The binder covered a largely helical surface on a thioredoxin family protein from an Actinomycetes bacterium, where arginines and lysines surround a patch of leucine, alanine and proline.

Target sequence: MAASDPGGLTRSFPGKPPSASAPPSTPSEEEDPVSDEVKPLLVFFCSERSGPARRMESLLAHLARKERERLVVKRVDVEERPELAERFAIEEVPTLVLVKDKRVVARLAGRASAPKIERMIEPHLEVASAA

Starting minibinder, 87 residues: NNEFPEEEEERALYYAAMRLEKLIEAVERGNDPNYEEAFDEIADELKEEAGFSNEIIEDILEDVLDEFSERTRRRFMRLFRRWRRRN

Modelled complex:
């Protein structure tokens, strides 16, 4: 049986930055157990067989890296997880669903360009400047 | 930054869409008398620097144009076809 991983659970790449900044020891915003960094979850519903917009996967991979501190991005194949597609009332693929605090706060059905995706998510992201 | 080649391509796809939308919005506001040259420069960069095929460039443009009127779509698809004949 092949391990059909969908290419990683979250495209929060780079999770391995060997760069001069110290990413494994990023200033440990998590050392304080206060969980003040709850991030919205952007779910990309797609289908392997319907010819999902592969360009959209690439856009979302970049978005996940760009916004790794403010957003989590996950891919869901509706044929592998039909119960999730039904739960979120997915009527076509691809569809994006933005979840914040366990609530759907936005959705986009159909193919979407990067600026359209950004307009959907930006109102729900925390301001980049720290408090 | 340790960006891999596939990440470079993903970034290029992302910002190609952003650049194209910005141009189209400016044209819709009547604010870009040189928009045909600006379009050609963007398409040239996508082909020559990012290495995208004409088909990929067309797909990116069509995705962006989906939010605009049919008149705007026809205008920019005409620009793309003209650019393609030279490229």
């Amino acid at each position: 049986m092949a391990a059909s991983d969908p290419g990683g659970l979250t495209r929060s790449f780079p999770g391995k930055p060997p760069s001069a900044s110290a990413p494994p020891s990023t200033p440990s915003e998590e050392e304080d157990p206060v969980s003040d960094e709850v991030k919205p979850l952007l779910v990309f519903f797609c289908s392997e067989r319907s010819g999902p917009a592969r360009r959209m996967e690439s856009l979302l991979a970049h978005l996940a890296r760009k916004e790794r501190e403010r957003l989590v991005v996950k891919r869901v194949d509706v044929e592998e997880r039909p119960e999730l597609a039904e739960r979120f009332a997915i009527e076509e693929v691809p569809t994006l669903v933005l979840v914040k605090d366990k609530r759907v706060v936005a959705r986009l059905a159909g193919r979407a360009s990067a600026p359209k995706i950004e307009r959907m998510i930006e109102p729900h992201l925390e301001v980049a400047s720290a408090a | 930054n340790n960006e891999f080649p596939e990440e470079e391509e993903e970034r290029a796809l992302y910002y190609a869409a952003m650049r194209l939308e910005k141009l189209i919005e400016a044209v819709e506001r009547g604010n870009d008398p040189n928009y045909e040259e600006a379009f050609d420069e963007i398409a040239d960069e996508l082909k020559e620097e990012a290495g995208f095929s004409n088909e990929i460039i067309e797909d990116i443009l069509e995705d962006v144009l989906d939010e605009f009127s049919e008149r705007t779509r026809r205008r920019f698809m005409r620009l793309f076809r003209r650019w393609r004949r030279r490229n």

All structures and effects described here were computed, not measured. Each step altered the parent, meaning the best binder so far.

The first variant, with threonine in place of Glu10 and tyrosine in place of Asp59, fell far below the parent in predicted binding. The original acids had paired with target Arg65 and Arg55, respectively. Losing both charges may have mattered, but the variant could not be placed reliably.

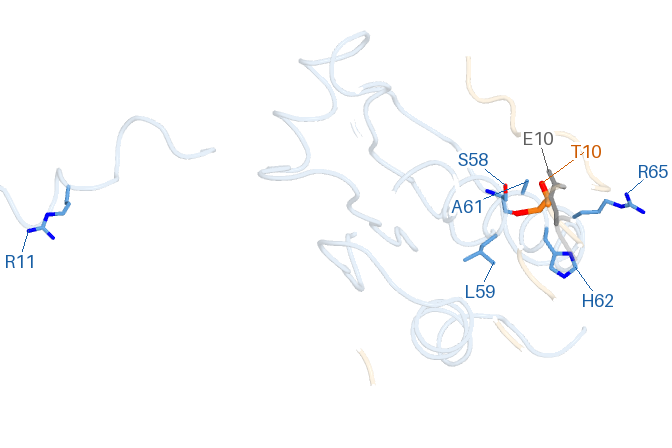
Threonine (orange) in place of Glu10 (gray), with target residues including Ser58 and Arg65 (blue). Each close-up shows one of several predicted models, with close polar atoms joined by dashes; a bond that most other predictions lack is treated as absent in the text.

With aspartate in place of Arg11 and arginine in place of Glu25, recognition was expected to deteriorate. Asp11 gained a hydrogen bond to target His62 and a salt bridge to target Arg65. However, Arg25 lay near target Arg119, and repulsion may have outweighed those gains.

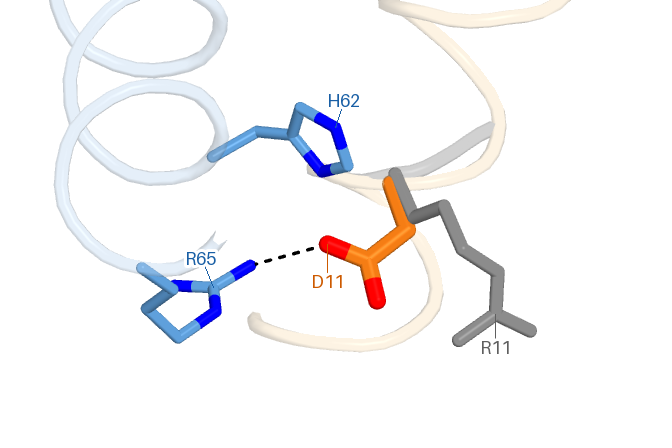
Aspartate in place of Arg11, with target His62 and Arg65.

Glutamate in place of Asn2 and tyrosine in place of Asp63 sharply weakened modelled binding. Asn2 had no stable partner, whereas Asp63, on the third helix, had bridged target Arg55 and Arg111. That charge was the likelier loss, though no dependable complex emerged.

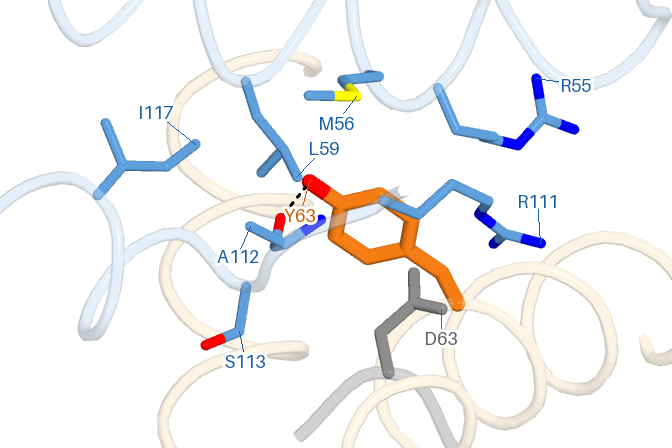
Tyrosine in place of Asp63, with target Arg55 and Arg111.

For tyrosine in place of Met18 and glutamine in place of Ile60, the computed verdict was improved binding. Tyr18, on the first helix, kept methionine's contacts with target Ala114, Pro115 and Glu118 and added a hydrogen bond to that glutamate, a plausible source of the gain. Position 60 gave up only a glancing contact with target Arg55. Both substitutions were carried forward.

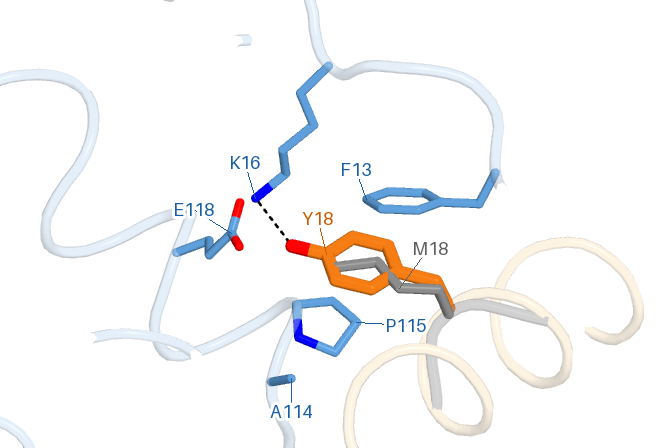
Tyrosine in place of Met18, the old binder overlaid on the new pose, with target Ala114, Pro115 and Glu118.

Relative to this parent, arginine in place of Tyr18 and methionine in place of Glu62 were predicted to strongly disfavor complex formation. They removed the aromatic ring and Glu62's newly formed salt bridge to target Arg111. The variant's own contacts remained uncertain.

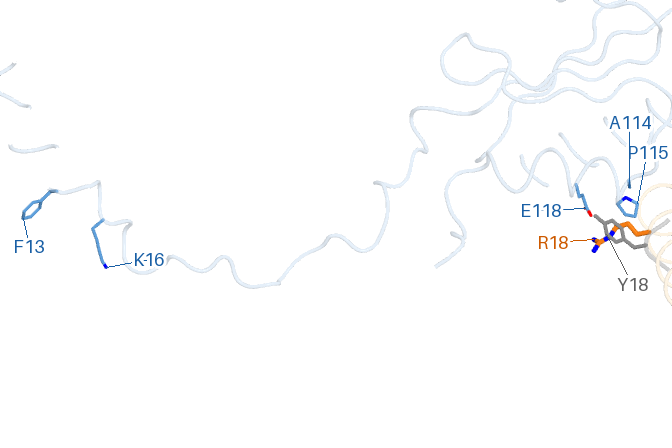
Arginine in place of Tyr18, with target Ala114, Pro115 and Glu118.

A variant with aspartate in place of Glu7 and serine in place of Arg11 greatly underperformed the parent in modelled binding. Asp7 stayed against target Arg65 and gained a salt bridge there, but little Ser11 hardly reached target His62, suggesting that arginine's packing had been useful.

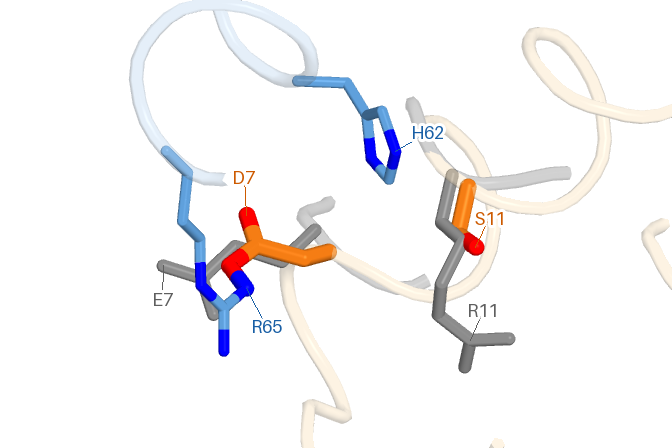
Aspartate in place of Glu7 and serine in place of Arg11, with target His62 and Arg65.

With threonine in place of Tyr14 and aspartate in place of Glu67, predicted recognition deteriorated severely. Tyr14 had nestled among target Leu59, His62, Leu63, Lys66 and Ala114 while hydrogen-bonding to target Glu118, and Glu67 had paired with target Lys116 and Arg119. The shorter replacements probably lacked the reach, although no reliable structure showed this.

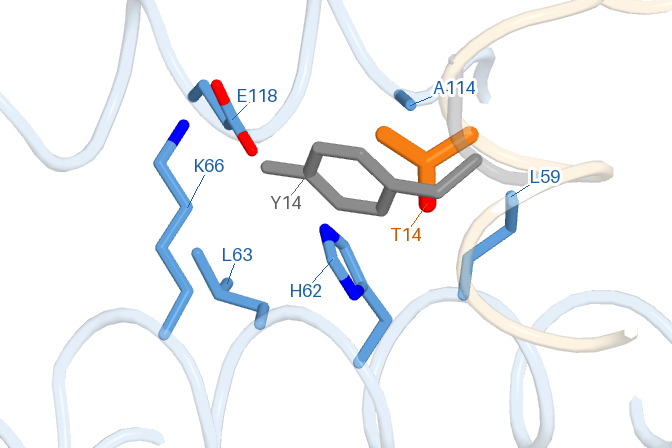
Threonine in place of Tyr14, with target Leu59, His62, Leu63 and Glu118.

Aspartate in place of Glu10 and glycine in place of Asp59 were expected to strengthen binding. Position 10 traded its salt bridge with target Arg65 for a hydrogen bond to target Ser58, and position 59 now held target Arg55 through a backbone hydrogen bond instead of a salt bridge. The binder's Glu3 and Phe4 also gained contacts. Both substitutions were kept, so neither bridge appeared essential.

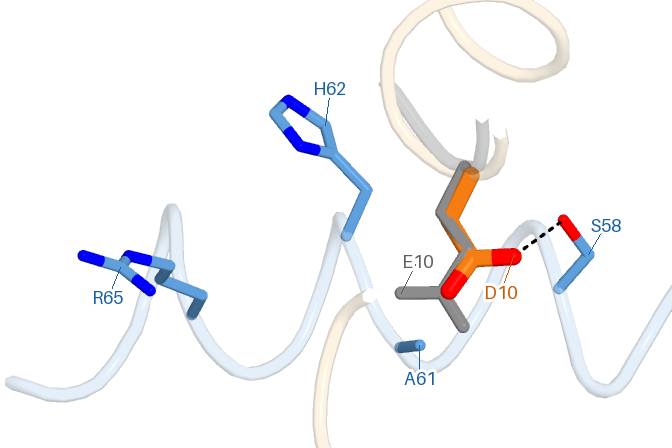
Aspartate in place of Glu10, with target Ser58 and Arg65.

For leucine in place of Asn2 and arginine in place of Tyr18, the predicted verdict was worse binding. Arg18 formed a salt bridge with target Glu118 but lost the ring's packing against target Ala114 and Pro115, apparently a poor exchange. Leu2 lost asparagine's faint contacts, and the binder's Glu3 and Phe4 lost their recent gains.

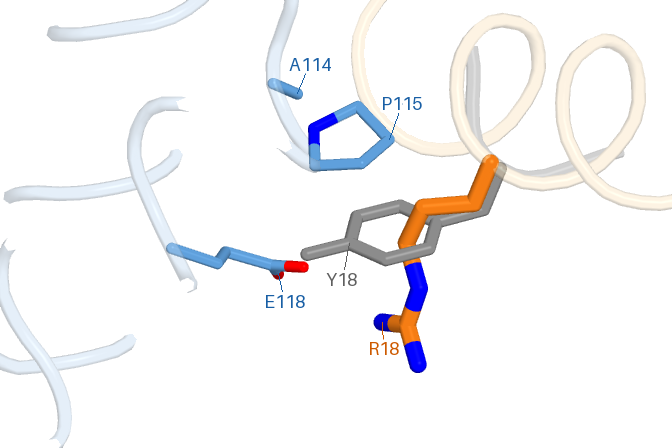
Arginine in place of Tyr18, with target Ala114, Pro115 and Glu118.

Lysine in place of Arg11, asparagine in place of Ala17 and valine in place of Glu28 together favored complex formation in the model. Ala17 had touched only target Pro115; Asn17 also reached target Leu59, Ser113 and Ala114, hydrogen-bonding to the alanine's backbone. This seemed the likeliest benefit, since Lys11 simply stayed against target His62 and position 28 remained unengaged. All three entered the parent.

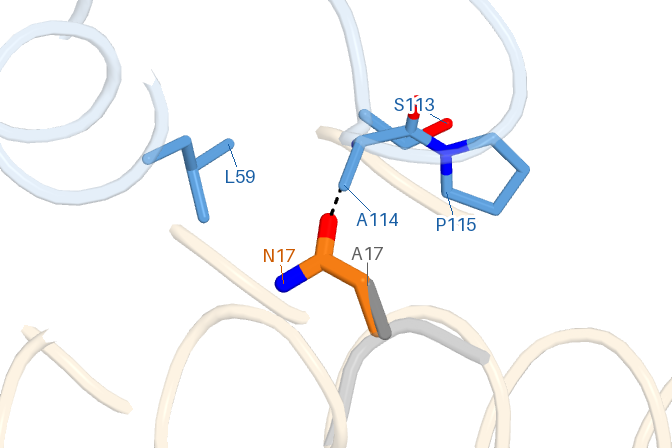
Asparagine in place of Ala17, with target Leu59, Ser113, Ala114 and Pro115.

The variant with glutamate in place of both Gln60 and Asp63 trailed far behind the parent in computed binding. Position 60 left target Leu59 to pair with target Arg55. Glu63 lost that arginine but kept target Arg111, whose salt bridge to binder Glu62 disappeared. Despite some new contacts, the rearranged charges apparently fitted less well.

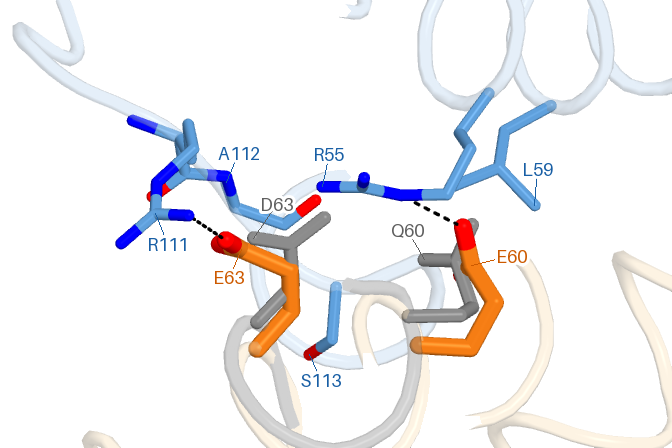
Glutamate in place of Gln60 and Asp63, with target Arg55, Leu59 and Arg111.

With alanine in place of both Tyr14 and Glu62, and asparagine in place of Glu67, recognition was expected to decline steeply. This step stripped away the central ring and the acids that had paired with target Arg111 and Arg119. Without a trustworthy model of the complex, replacement contacts could not be judged.

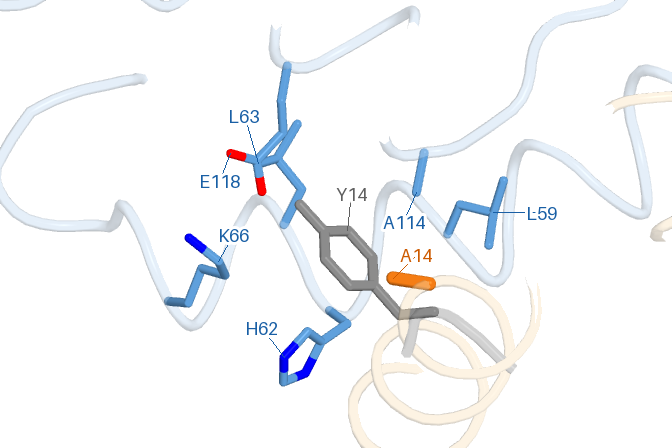
Alanine in place of Tyr14, overlaid on the parent's pose, with target Leu59, His62 and Glu118.

Tryptophan in place of Asp63 and glutamine in place of Asp66 greatly weakened predicted binding. Trp63 spread across target Pro52, Met56, Leu59 and their neighbors, and Gln66 added a hydrogen bond to target Arg111. These gains seemingly could not repay Asp63's lost salt bridges and the reduced packing of binder Leu13, Asn17 and Tyr18.

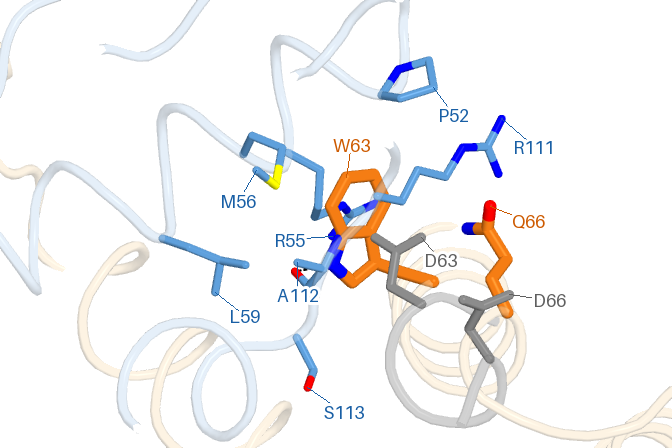
Tryptophan in place of Asp63 and glutamine in place of Asp66, with target Arg55, Met56 and Arg111.

For asparagine in place of Tyr18 and tyrosine in place of Ile56, the modelled verdict was much worse binding. Asn18 only grazed target Ala114 and Pro115, where the ring had rested, while position 56 remained marginal near target Arg55. This again suggested that packing at position 18 mattered.

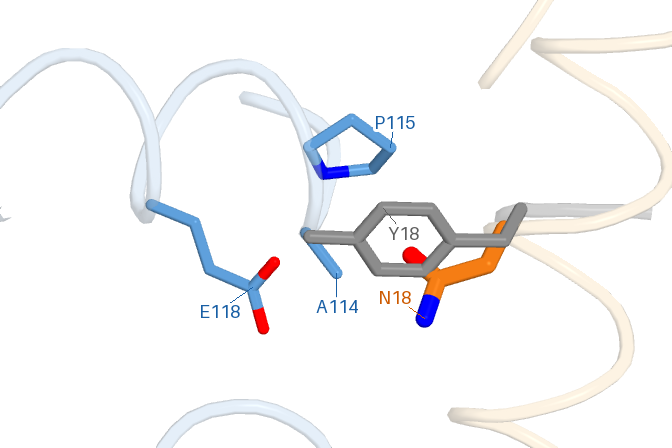
Asparagine in place of Tyr18, with target Ala114, Pro115 and Glu118.

Alanine in place of Lys11, aspartate in place of Glu21 and histidine in place of Glu55 were computed to heavily disfavor the complex. Ala11 still met target His62, and position 55 remained unengaged. The shorter Asp21 hydrogen-bonded to target Ser113 but lost its bridge to target Arg119, which, with reduced packing by binder Tyr14 and Asn17, may explain the drop.

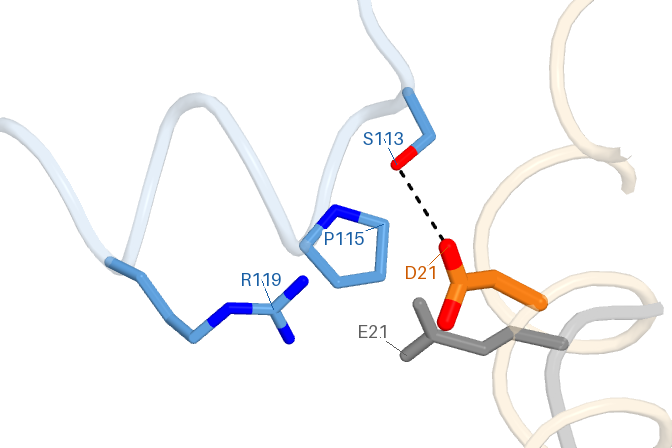
Aspartate in place of Glu21, with target Ser113, Pro115 and Arg119.

A variant with serine in place of Asn17, methionine in place of Gln60 and aspartate in place of Glu62 fell far short of the parent in predicted binding. Ser17 kept the backbone hydrogen bond, and Asp62 still paired with target Arg111. Lost packing was the more probable cause: positions 17 and 60 both left target Leu59, and binder Phe4 shed contacts too.

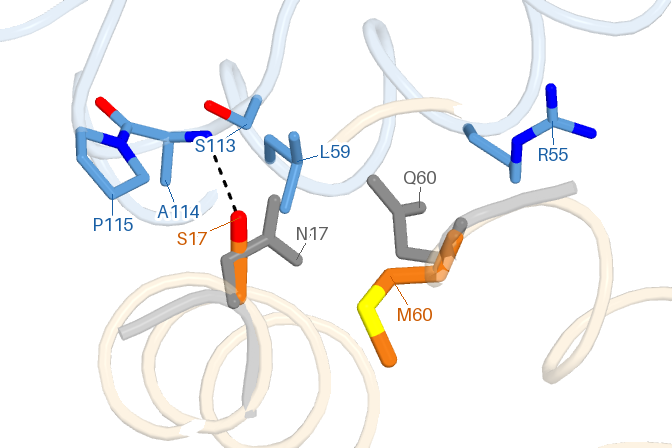
Serine in place of Asn17 and methionine in place of Gln60, with target Arg55, Leu59 and Ala114.

With aspartate in place of Asn1 and tryptophan in place of Leu13, modelled recognition deteriorated sharply. Position 1 had no lasting contact either way. Trp13 retained target Leu59 and added target Arg55 and Ser58, but binder Phe4 lost target Glu57, Ala61 and Val73. The local contacts did not explain the decline; perhaps the bulky ring shifted the binder.

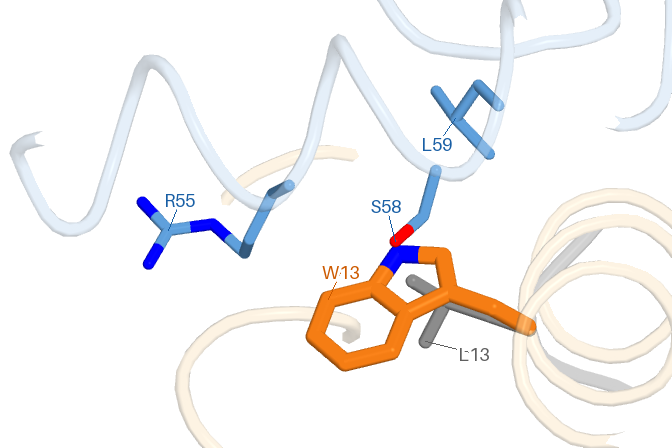
Tryptophan in place of Leu13, with target Arg55, Ser58 and Leu59.

The best design came from the tenth step and was predicted to bind far better than the start. It carried Asp10, Lys11, Asn17, Tyr18, Val28, Gly59 and Gln60.

Final sequence: NNEFPEEEEDKALYYANYRLEKLIEAVVRGNDPNYEEAFDEIADELKEEAGFSNEIIEGQLEDVLDEFSERTRRRFMRLFRRWRRRN

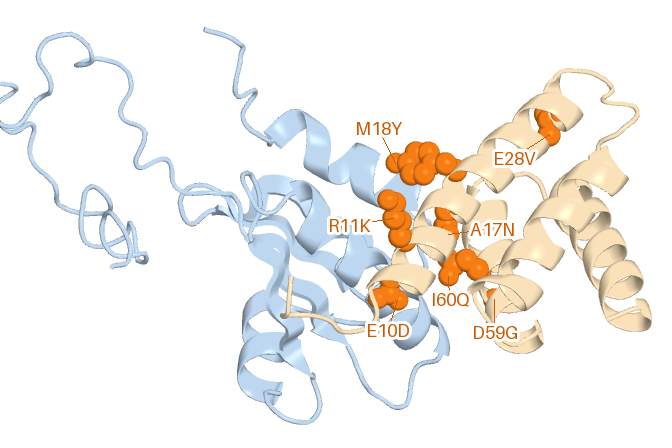
The final complex, with the target pale blue, the binder pale orange and the substituted side chains as orange spheres.

The predictions favored a first helix that combined close packing with hydrogen bonds: tyrosines at binder positions 14 and 18 over the target's Leu59, Ala114 and Pro115 patch, asparagine at 17 against the target backbone, aspartate at 10 beside target Ser58, and a long side chain at 11 against target His62. Binder Phe4 and Leu13 supplied further nonpolar contact. Around this center, they favored acids of the appropriate length, with binder Asp63 bridging target Arg55 and Arg111, binder Glu62 facing target Arg111, and binder Glu21 and Glu67 reaching target Arg119.

They argued against shrinking either tyrosine, placing bulky rings at 13 or 63, and bringing positive charge near target Arg119. Because substitutions always came in groups, each of these single-position preferences remained an inference.